Designing a minibinder for Centromere protein X

This site on Centromere protein X, from thrips of the subfamily Thripinae, mixes oily side chains with acidic and basic ones across a surface of helices and loops. A binder has to cover the oily parts without stranding nearby charges away from water or a partner.

The target sequence is: MNAKDDVSDIKSSVKLEAVKQIVRLQFKDGKTKIGDDAVRLVGEVVQLLIVEAAARSCNQALLCGQSVVEMEHVEKVLPKLLLDF

The starting binder, a helical design of 65 residues, is: SNEEMRRHIERLQSLGKELAEEAGRIESKEDPSEDEIEFAKSLADLAKILRRKAATLAEELAERQ

Structure prediction before any mutation:
């Protein structure tokens, strides 16, 4: 296994593991565990939110006359997305 | 396209159903912890949000046709 394949595998595992760790941060008892099915389902919701945020950010950039999405576009759409979703 | 929107609606409905089922499984555990109950409530809330989104999109799709 070369370094390139290792980075790709780590990135995939960290994405699901990152979801798991973020959810676990909300638990008051550090021993509370989350099942793999719950982690996968939360990950799918996160992906839906990311796709929606990207679509809205693209619209925002276009309204500003730009062809590249910048952080300012994401920052403008994110609050309303989180309220409306 | 209308077919893409229909597939998206179906995906939201399926995910909403799975979230509600997982929430139910957690709450049905023998002696679920306070953290587990709160987490299950969050999953159920997400399920409701996705189902509402799916219904809104379905109404929009019906208006196009």
């Amino acid at each position: 296994m070369n370094a390139k394949d290792d980075v790709s595998d780590i990135k995939s595992s960290v994405k699901l593991e990152a979801v798991k760790q973020i959810v676990r941060l909300q638990f008051k008892d550090g021993k509370t565990k989350i099942g793999d099915d719950a982690v996968r389902l939360v990950g799918e919701v996160v992906q839906l939110l990311i796709v929606e945020a990207a679509a809205r950010s693209c619209n925002q950039a276009l309204l500003c006359g730009q062809s590249v999405v910048e952080m300012e576009h994401v920052e403008k759409v994110l609050p309303k997305l989180l309220l409306d979703f | 396209s209308n077919e893409e929107m229909r597939r998206h609606i179906e995906r939201l409905q399926s995910l909403g159903k799975e979230l509600a089922e997982e929430a139910g499984r957690i709450e049905s555990k023998e002696d679920p912890s306070e953290d587990e109950i709160e987490f299950a409530k969050s999953l159920a809330d997400l399920a409701k949000i996705l189902r509402r989104k799916a219904a809104t999109l379905a109404e929009e799709l019906a208006e196009r046709q």

Every structure and binding effect described here is a computational prediction, not a measurement. Each variant is compared with the parent sequence, meaning the best design so far. Swaps are always in the binder, and target residues are identified as such.

Would the Ser33Glu and Asp35Glu variant be preferred over the parent sequence? Ser33, in a loop, grazes the target's Thr32. Asp35, on the second helix, rests against the target's Phe27, Lys28 and Thr32, hydrogen bonding to Thr32 and the backbone of Lys28 and Asp29. No, the parent is predicted to bind far better, and the variant has no reliable pose. Glutamate's extra carbon may push the acid at position 35 out of alignment, though either swap could be responsible.

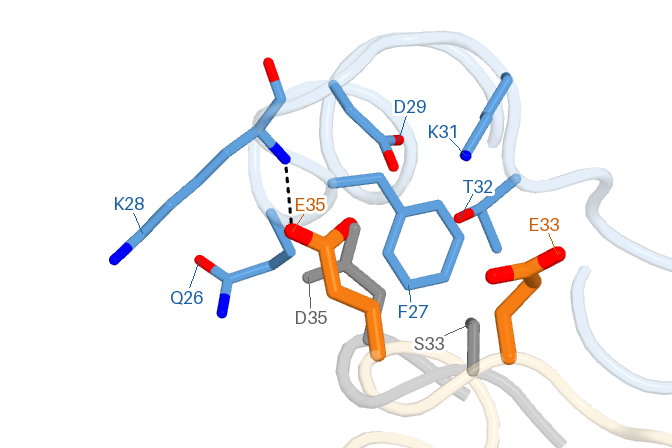
Asp35Glu and Ser33Glu, with old side chains in gray, new ones in orange, and target residues including Phe27, Lys28, Asp29 and Thr32 in blue. Only one of the repeated predictions is pictured each time, with dashes for its possible hydrogen bonds; some don't hold up in repeat predictions, and the text doesn't count them.

How do Leu12Gln and Glu18Phe change affinity for the target? On the first helix, Leu12 brushes the target's Leu48, while Glu18 forms a salt bridge with the target's Arg40 and leans on Leu41. Predicted affinity falls sharply, and no clear binding mode emerges. Phenylalanine cannot form the salt bridge, which is a plausible cause.

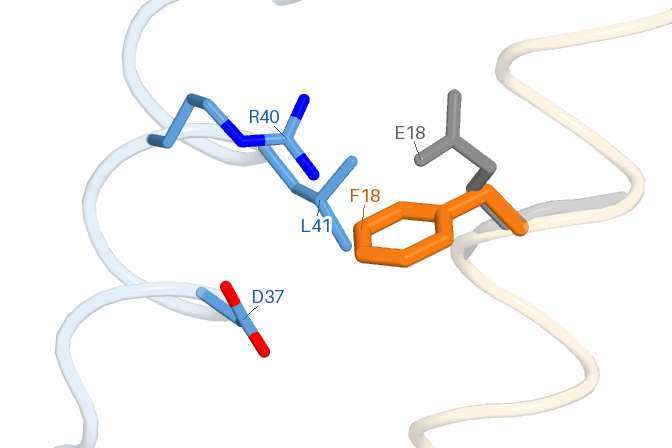
Glu18Phe laid onto the parent's pose, beside target Asp37, Arg40 and Leu41.

Do Leu15Met and Ser33Lys raise binding? Leu15, on the first helix, sits against the target's Leu41, Glu44 and Val45, and Ser33 just reaches its Thr32. They don't; predicted binding is much weaker. Met15 trades the target's Leu41 for Leu48, Lys33 only skims the target's loop, and the binder's Leu50 loses the target's Phe85. The flexible methionine may seat the helices differently.

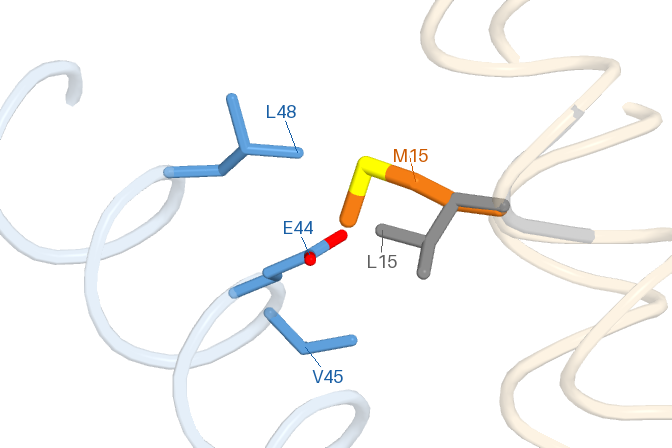
Leu15Met near target Glu44, Val45 and Leu48, with the parent laid onto the variant's pose.

Would Leu15Trp with Glu22Tyr engage the target better? Leu15 and Glu22 both touch the target's Leu41, and Glu22 also meets its Ala38 and lies near the like charge of Asp37. No, the prediction strongly favors the parent sequence. The variant cannot be placed with confidence, perhaps because two large rings crowd the first helix away from the target.

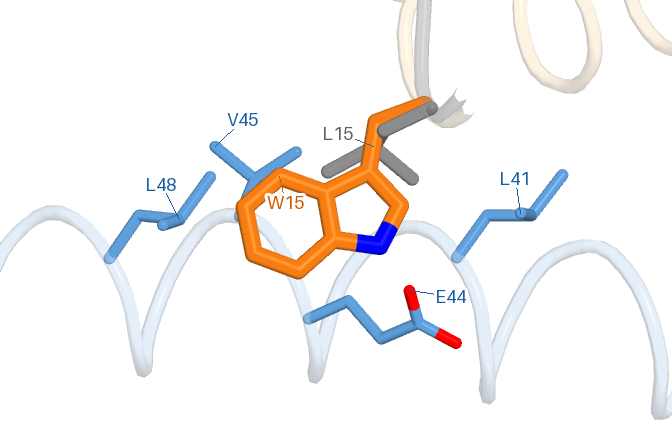
Leu15Trp laid onto the parent's pose, among target Leu41, Glu44, Val45 and Leu48.

What do Glu18Lys and Phe39Met do to affinity? Glu18 pairs with the target's Arg40, and Phe39, on the second helix, nestles among the target's Val23, Phe27, Ile34, Ala38 and Val42. They are predicted to lower it greatly, leaving no dependable pose. Lysine probably turns an attraction into a repulsion, and methionine may fit the oily pocket less well.

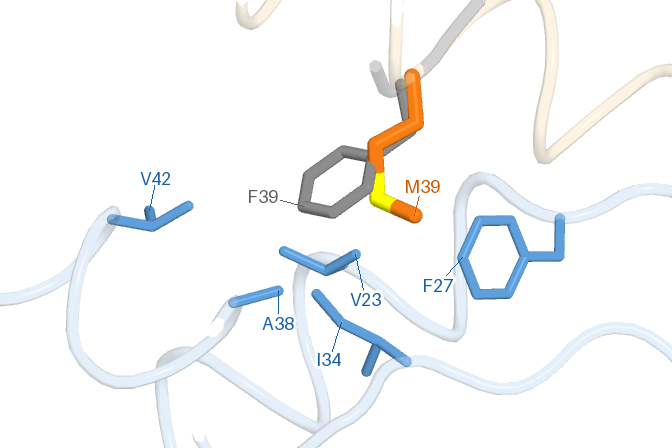
Phe39Met with target Val23, Phe27, Ile34, Ala38 and Val42.

Is binding raised by Asp35Arg and Leu50Thr? Asp35 hydrogen bonds to the target's loop, and Leu50, farther along the second helix, touches the target's Phe85. No, computed binding drops steeply, and no convincing complex forms. Arginine cannot accept hydrogen bonds as aspartate does, and threonine offers less oily surface, so both may contribute.

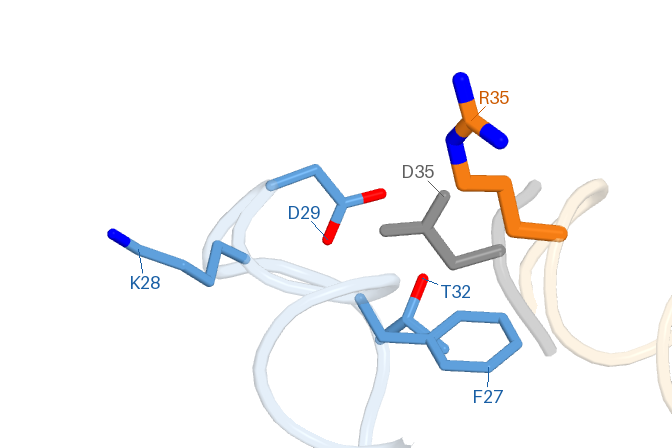
Asp35Arg beside target Phe27, Lys28, Asp29 and Thr32.

Would the Phe39Ile and Arg52Lys variant be preferred? Phe39 occupies the pocket around the target's Ile34, while Arg52 has no lasting target contact. No, the parent sequence is expected to bind far better. The variant finds no settled pose. Ile39 is the likelier cause, since a side chain that branches next to the backbone may sit awkwardly here.

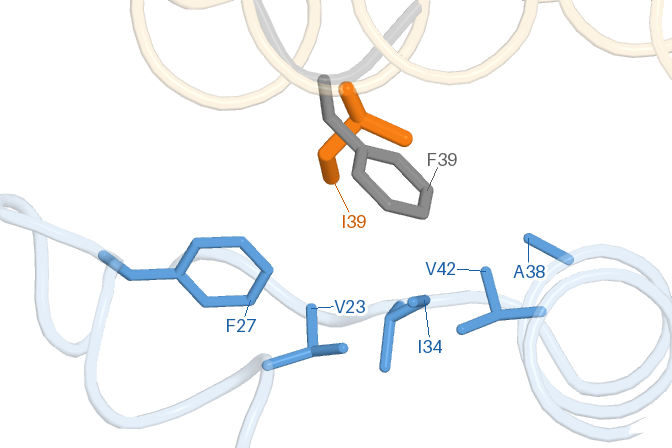
Phe39Ile among target Val23, Phe27, Ile34, Ala38 and Val42.

How do Glu38Trp and Lys53Arg change affinity? Both are on the second helix, where Glu38 makes no consistent contact and Lys53 lies near the like charge of the target's Arg56. They raise predicted affinity, and both are carried forward. Trp38 lies against the target's Gln26 and Phe27. Arg53 remains near the target's Arg56 but also reaches Phe85. Either addition could help by burying more surface.

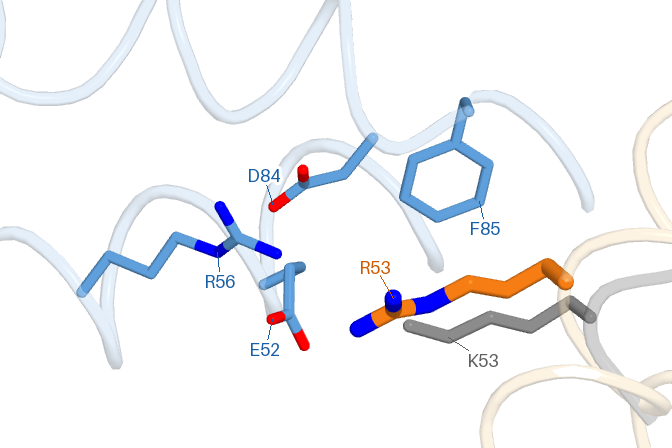
Lys53Arg with target Glu52, Arg56, Asp84 and Phe85.

Do Glu22Arg and Ile49Val improve on this new parent? Glu22 touches the target's Ala38 and Leu41 near Asp37, and Ile49 meets its Phe85. They don't; modelled binding is far weaker. Val49 keeps its contact, but Arg22 retains only the target's Leu41, and Arg53 loses the target's Phe85. Reversing the charge yields no salt bridge, and the lost packing may explain the decline.

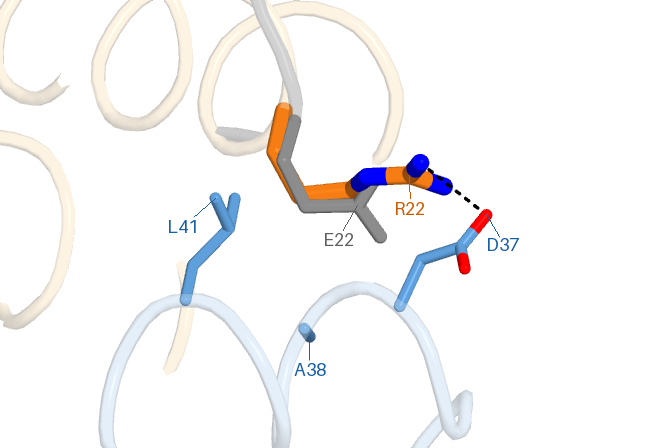
Glu22Arg near target Asp37, Ala38 and Leu41.

Would Arg11His with Glu22Ile be favored over the parent sequence? Arg11, on the first helix, hydrogen bonds to the target's Gln47 and rests on Leu48, while Glu22 sits near its acidic Asp37. No, the parent is predicted to bind much better. His11 makes only glancing contact, Ile22 covers the target's Asp37, Ala38 and Leu41, and the binder's Arg25 gains a salt bridge to that Asp37. These mixed changes do not readily explain so large a loss.

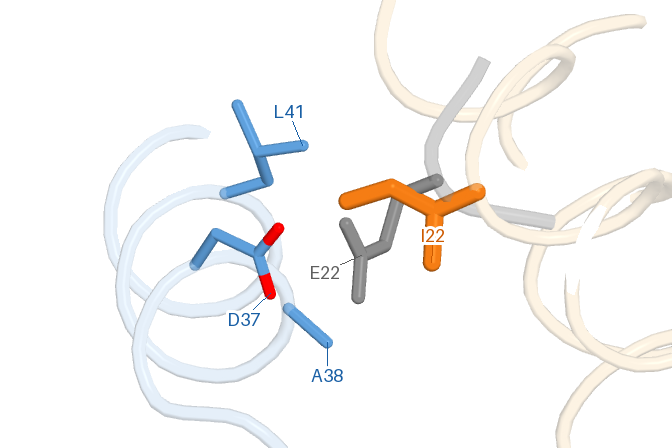
Glu22Ile near target Asp37, Ala38 and Leu41.

What happens to affinity with Leu43Gln and Arg52Ala? Leu43 lightly touches the target's Ala38 and Val42, and in this parent Arg52 hydrogen bonds to the backbone of the target's Phe85. Predicted affinity plunges, with no trustworthy pose. Alanine's side chain cannot make that bond, and a polar glutamine may disturb the oily face of the second helix.

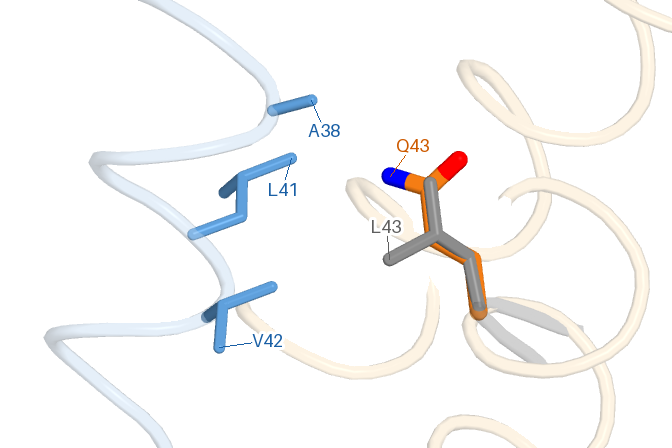
Leu43Gln laid onto the parent's pose, beside target Ala38, Leu41 and Val42.

Do Arg11Tyr and Trp38Asp raise binding? Arg11 engages the target's Gln47 and Leu48, and Trp38 covers its Gln26 and Phe27. They don't; predicted binding is about level, and the parent sequence stays. Asp38 has no stable contact, but Tyr11 hydrogen bonds to the target's Glu44 and the binder's Leu12 settles against target Leu48. Gains may offset losses, or the tryptophan may matter little.

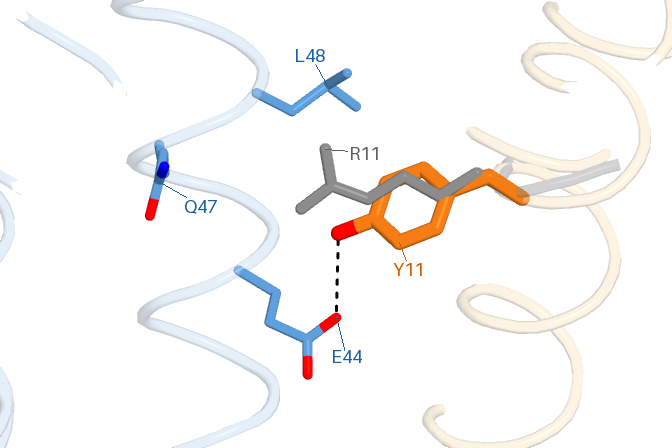
Arg11Tyr with target Glu44, Gln47 and Leu48.

Would the Ile49Tyr and Leu50Tyr variant engage the target better? Ile49 lies against the target's Phe85, while Leu50 now only brushes that ring and Val45. No, the computed preference for the parent is large. Tyr49 touches the target's Asp84 and Phe85, and Tyr50 its Val45, Leu48 and Phe85. The binder's Leu19 and Leu46 gain contacts too, but Leu15 loses target Val45 and Arg53 loses target Phe85. The rings may add contact at the expense of fit.

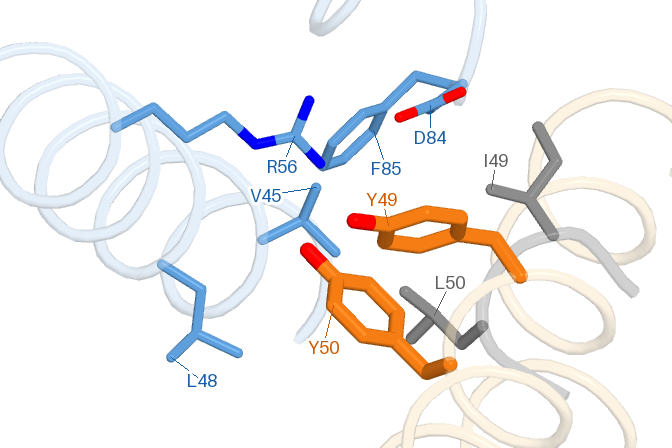
Leu50Tyr and Ile49Tyr near target Val45, Leu48, Asp84 and Phe85.

How do Phe39Leu and Ile49Met change affinity? Phe39 fills the pocket lined by the target's Val23, Phe27, Ile34, Ala38 and Val42, and Ile49 touches its Phe85. Predicted affinity rises, and both swaps join the parent sequence. Leu39 keeps only the target's Ile34, while Met49 stays on target Phe85. Leu12 takes over from Arg11 against the target's Leu48, and Leu19 gains its Val45. A smaller residue at 39 may let the helices settle better, though the contacts alone do not explain the gain.

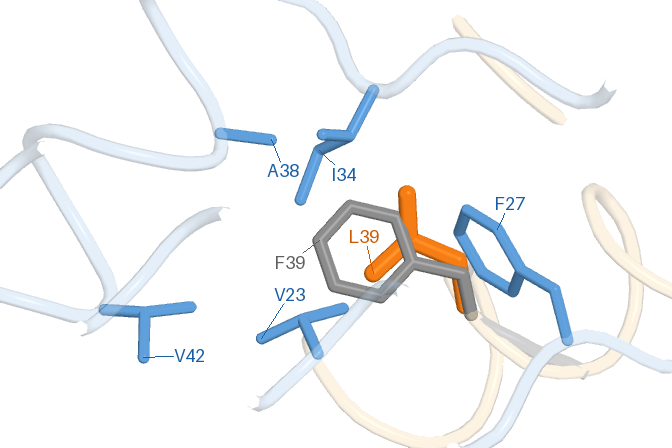
Phe39Leu among target Val23, Phe27, Ile34, Ala38 and Val42.

Do Leu50Arg and Arg52Lys strengthen binding? Leu50 rests on the target's Phe85, which Arg52 now merely grazes. They do in the prediction, and both are kept. Arg50 lies along the target's Phe85 and hydrogen bonds to its backbone, while Lys52 has no persistent contact. Arg11 replaces Leu12 on the target's Leu48, and Arg53 loses its packing against target Asp84 and Phe85. Arginine plausibly suits position 50 because it offers a greasy stem for the ring and a polar tip for the end of the target chain.

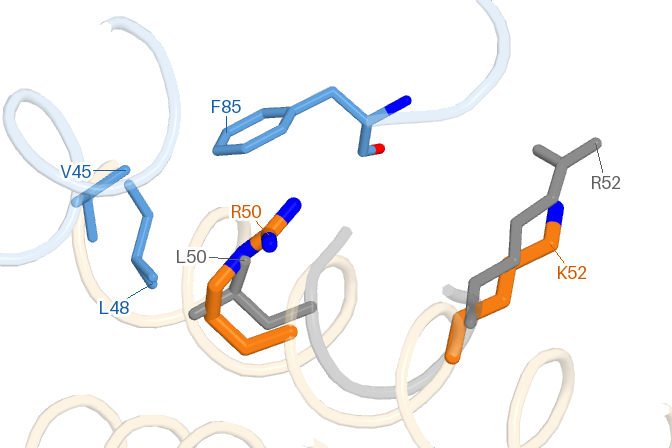
Leu50Arg and Arg52Lys with target Val45, Leu48 and Phe85.

Would Arg11Tyr with Leu15Ile be preferred over the updated parent? Here Arg11 touches the target's Leu48, and Leu15 its Glu44. No, the parent is predicted to bind far better, and the variant's placement is uncertain. Tyr11 was tolerated in an earlier pairing, so suspicion falls on the different branching of Ile15.

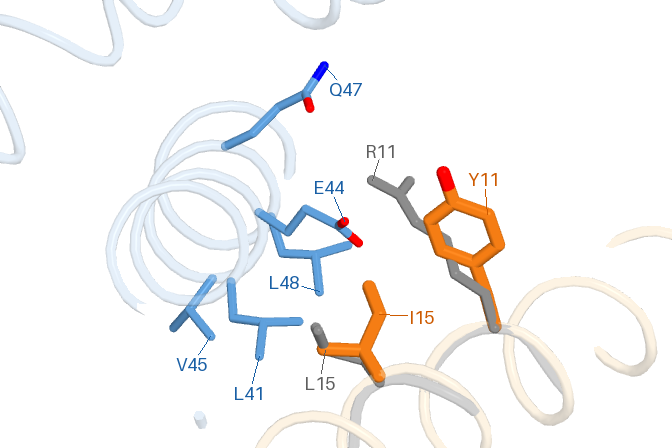
Arg11Tyr and Leu15Ile laid onto the parent's pose, near target Leu41, Glu44, Val45, Gln47 and Leu48.

How does affinity respond to Glu22Asp and Met49Glu? Glu22 lies across the target's Ala38 and Leu41 near Asp37, and Met49 leans on its Phe85. Expected affinity falls a long way, with no well-defined pose. Aspartate may keep the repulsion while offering less packing, and glutamate probably makes a poor neighbor for an oily ring.

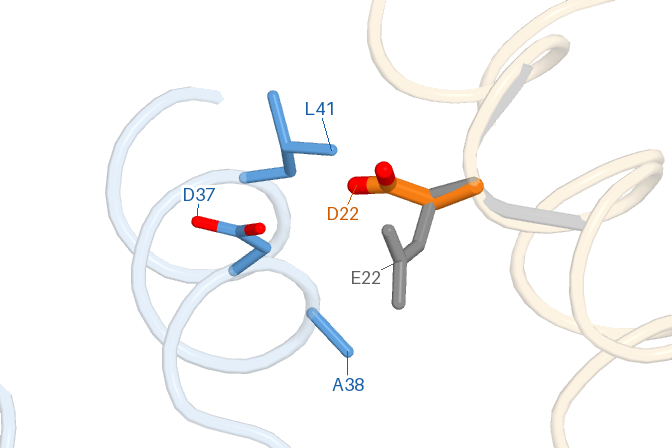
Glu22Asp laid onto the parent's pose, beside target Asp37, Ala38 and Leu41.

Do Trp38Glu and Arg50Leu, which restore two starting residues, raise binding? Trp38 covers the target's Gln26 and Phe27, and Arg50 holds its Phe85 by packing and a hydrogen bond. They don't; predicted binding is lower. Glu38 only skims the target's Lys28, and Leu50 touches target Phe85 without the bond. Among other shifts, the binder's Glu34 stops packing against that Lys28. Since an earlier variant lost Trp38 at no clear cost, losing Arg50 may matter more, but neither swap is tested alone.

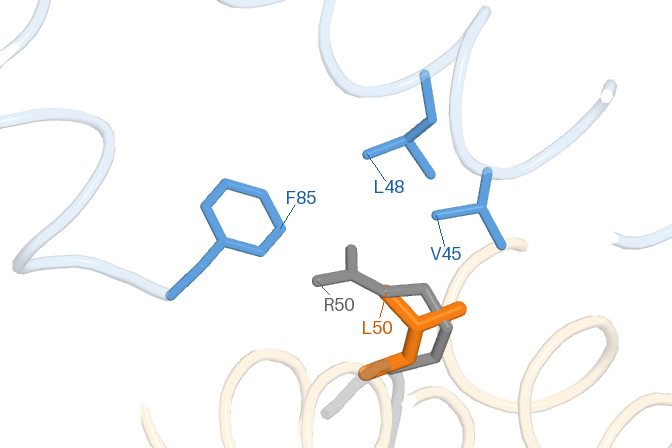
Arg50Leu with target Val45, Leu48 and Phe85.

The best design overall carries Glu38Trp, Phe39Leu, Ile49Met, Leu50Arg, Arg52Lys and Lys53Arg. It is predicted to bind far better than the starting binder, and its interface is modelled with confidence.

Its sequence is: SNEEMRRHIERLQSLGKELAEEAGRIESKEDPSEDEIWLAKSLADLAKMRRKRAATLAEELAERQ

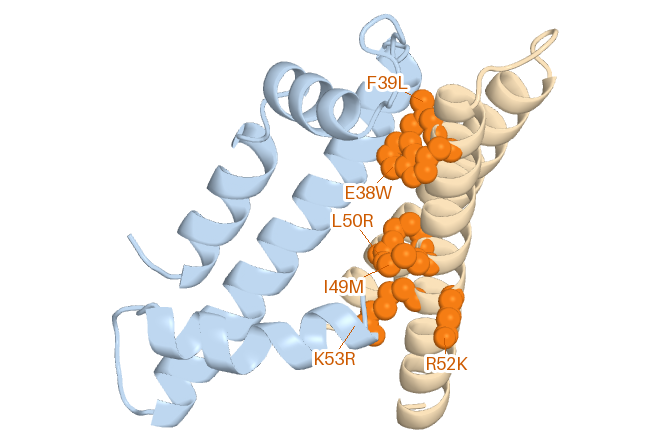
The whole final complex, with the target in pale blue, the binder in pale orange, and side chains that differ from the start as orange spheres.

On the first helix, the predictions favor Leu15 against the target's Glu44, with Glu18, Leu19 and Glu22 gathered around its Leu41. Glu18 also supplies an acid for the target's Arg40, and Arg11 reaches its Leu48. Glu22 looks mismatched beside the target's Asp37, yet every variant that replaces it fares far worse.

On the second helix, they favor a short acid, Asp35, hydrogen bonded to the target's loop, with Glu34 pairing with target Lys28. Trp38 covers the target's Phe27, though it may be dispensable. Oily Leu39, Leu46 and Met49 meet the target's Ile34, Val45 and Phe85 respectively, and Arg50 gives that last residue both packing and a hydrogen bond.

Because the swaps come in pairs, each preference is an inference. With that caution, the predictions favor keeping the acids at 18, 22 and 35 and the leucine at 15, and avoiding isoleucine at 39, glutamine at 43, an acid at 49, or paired aromatic rings at 49 and 50.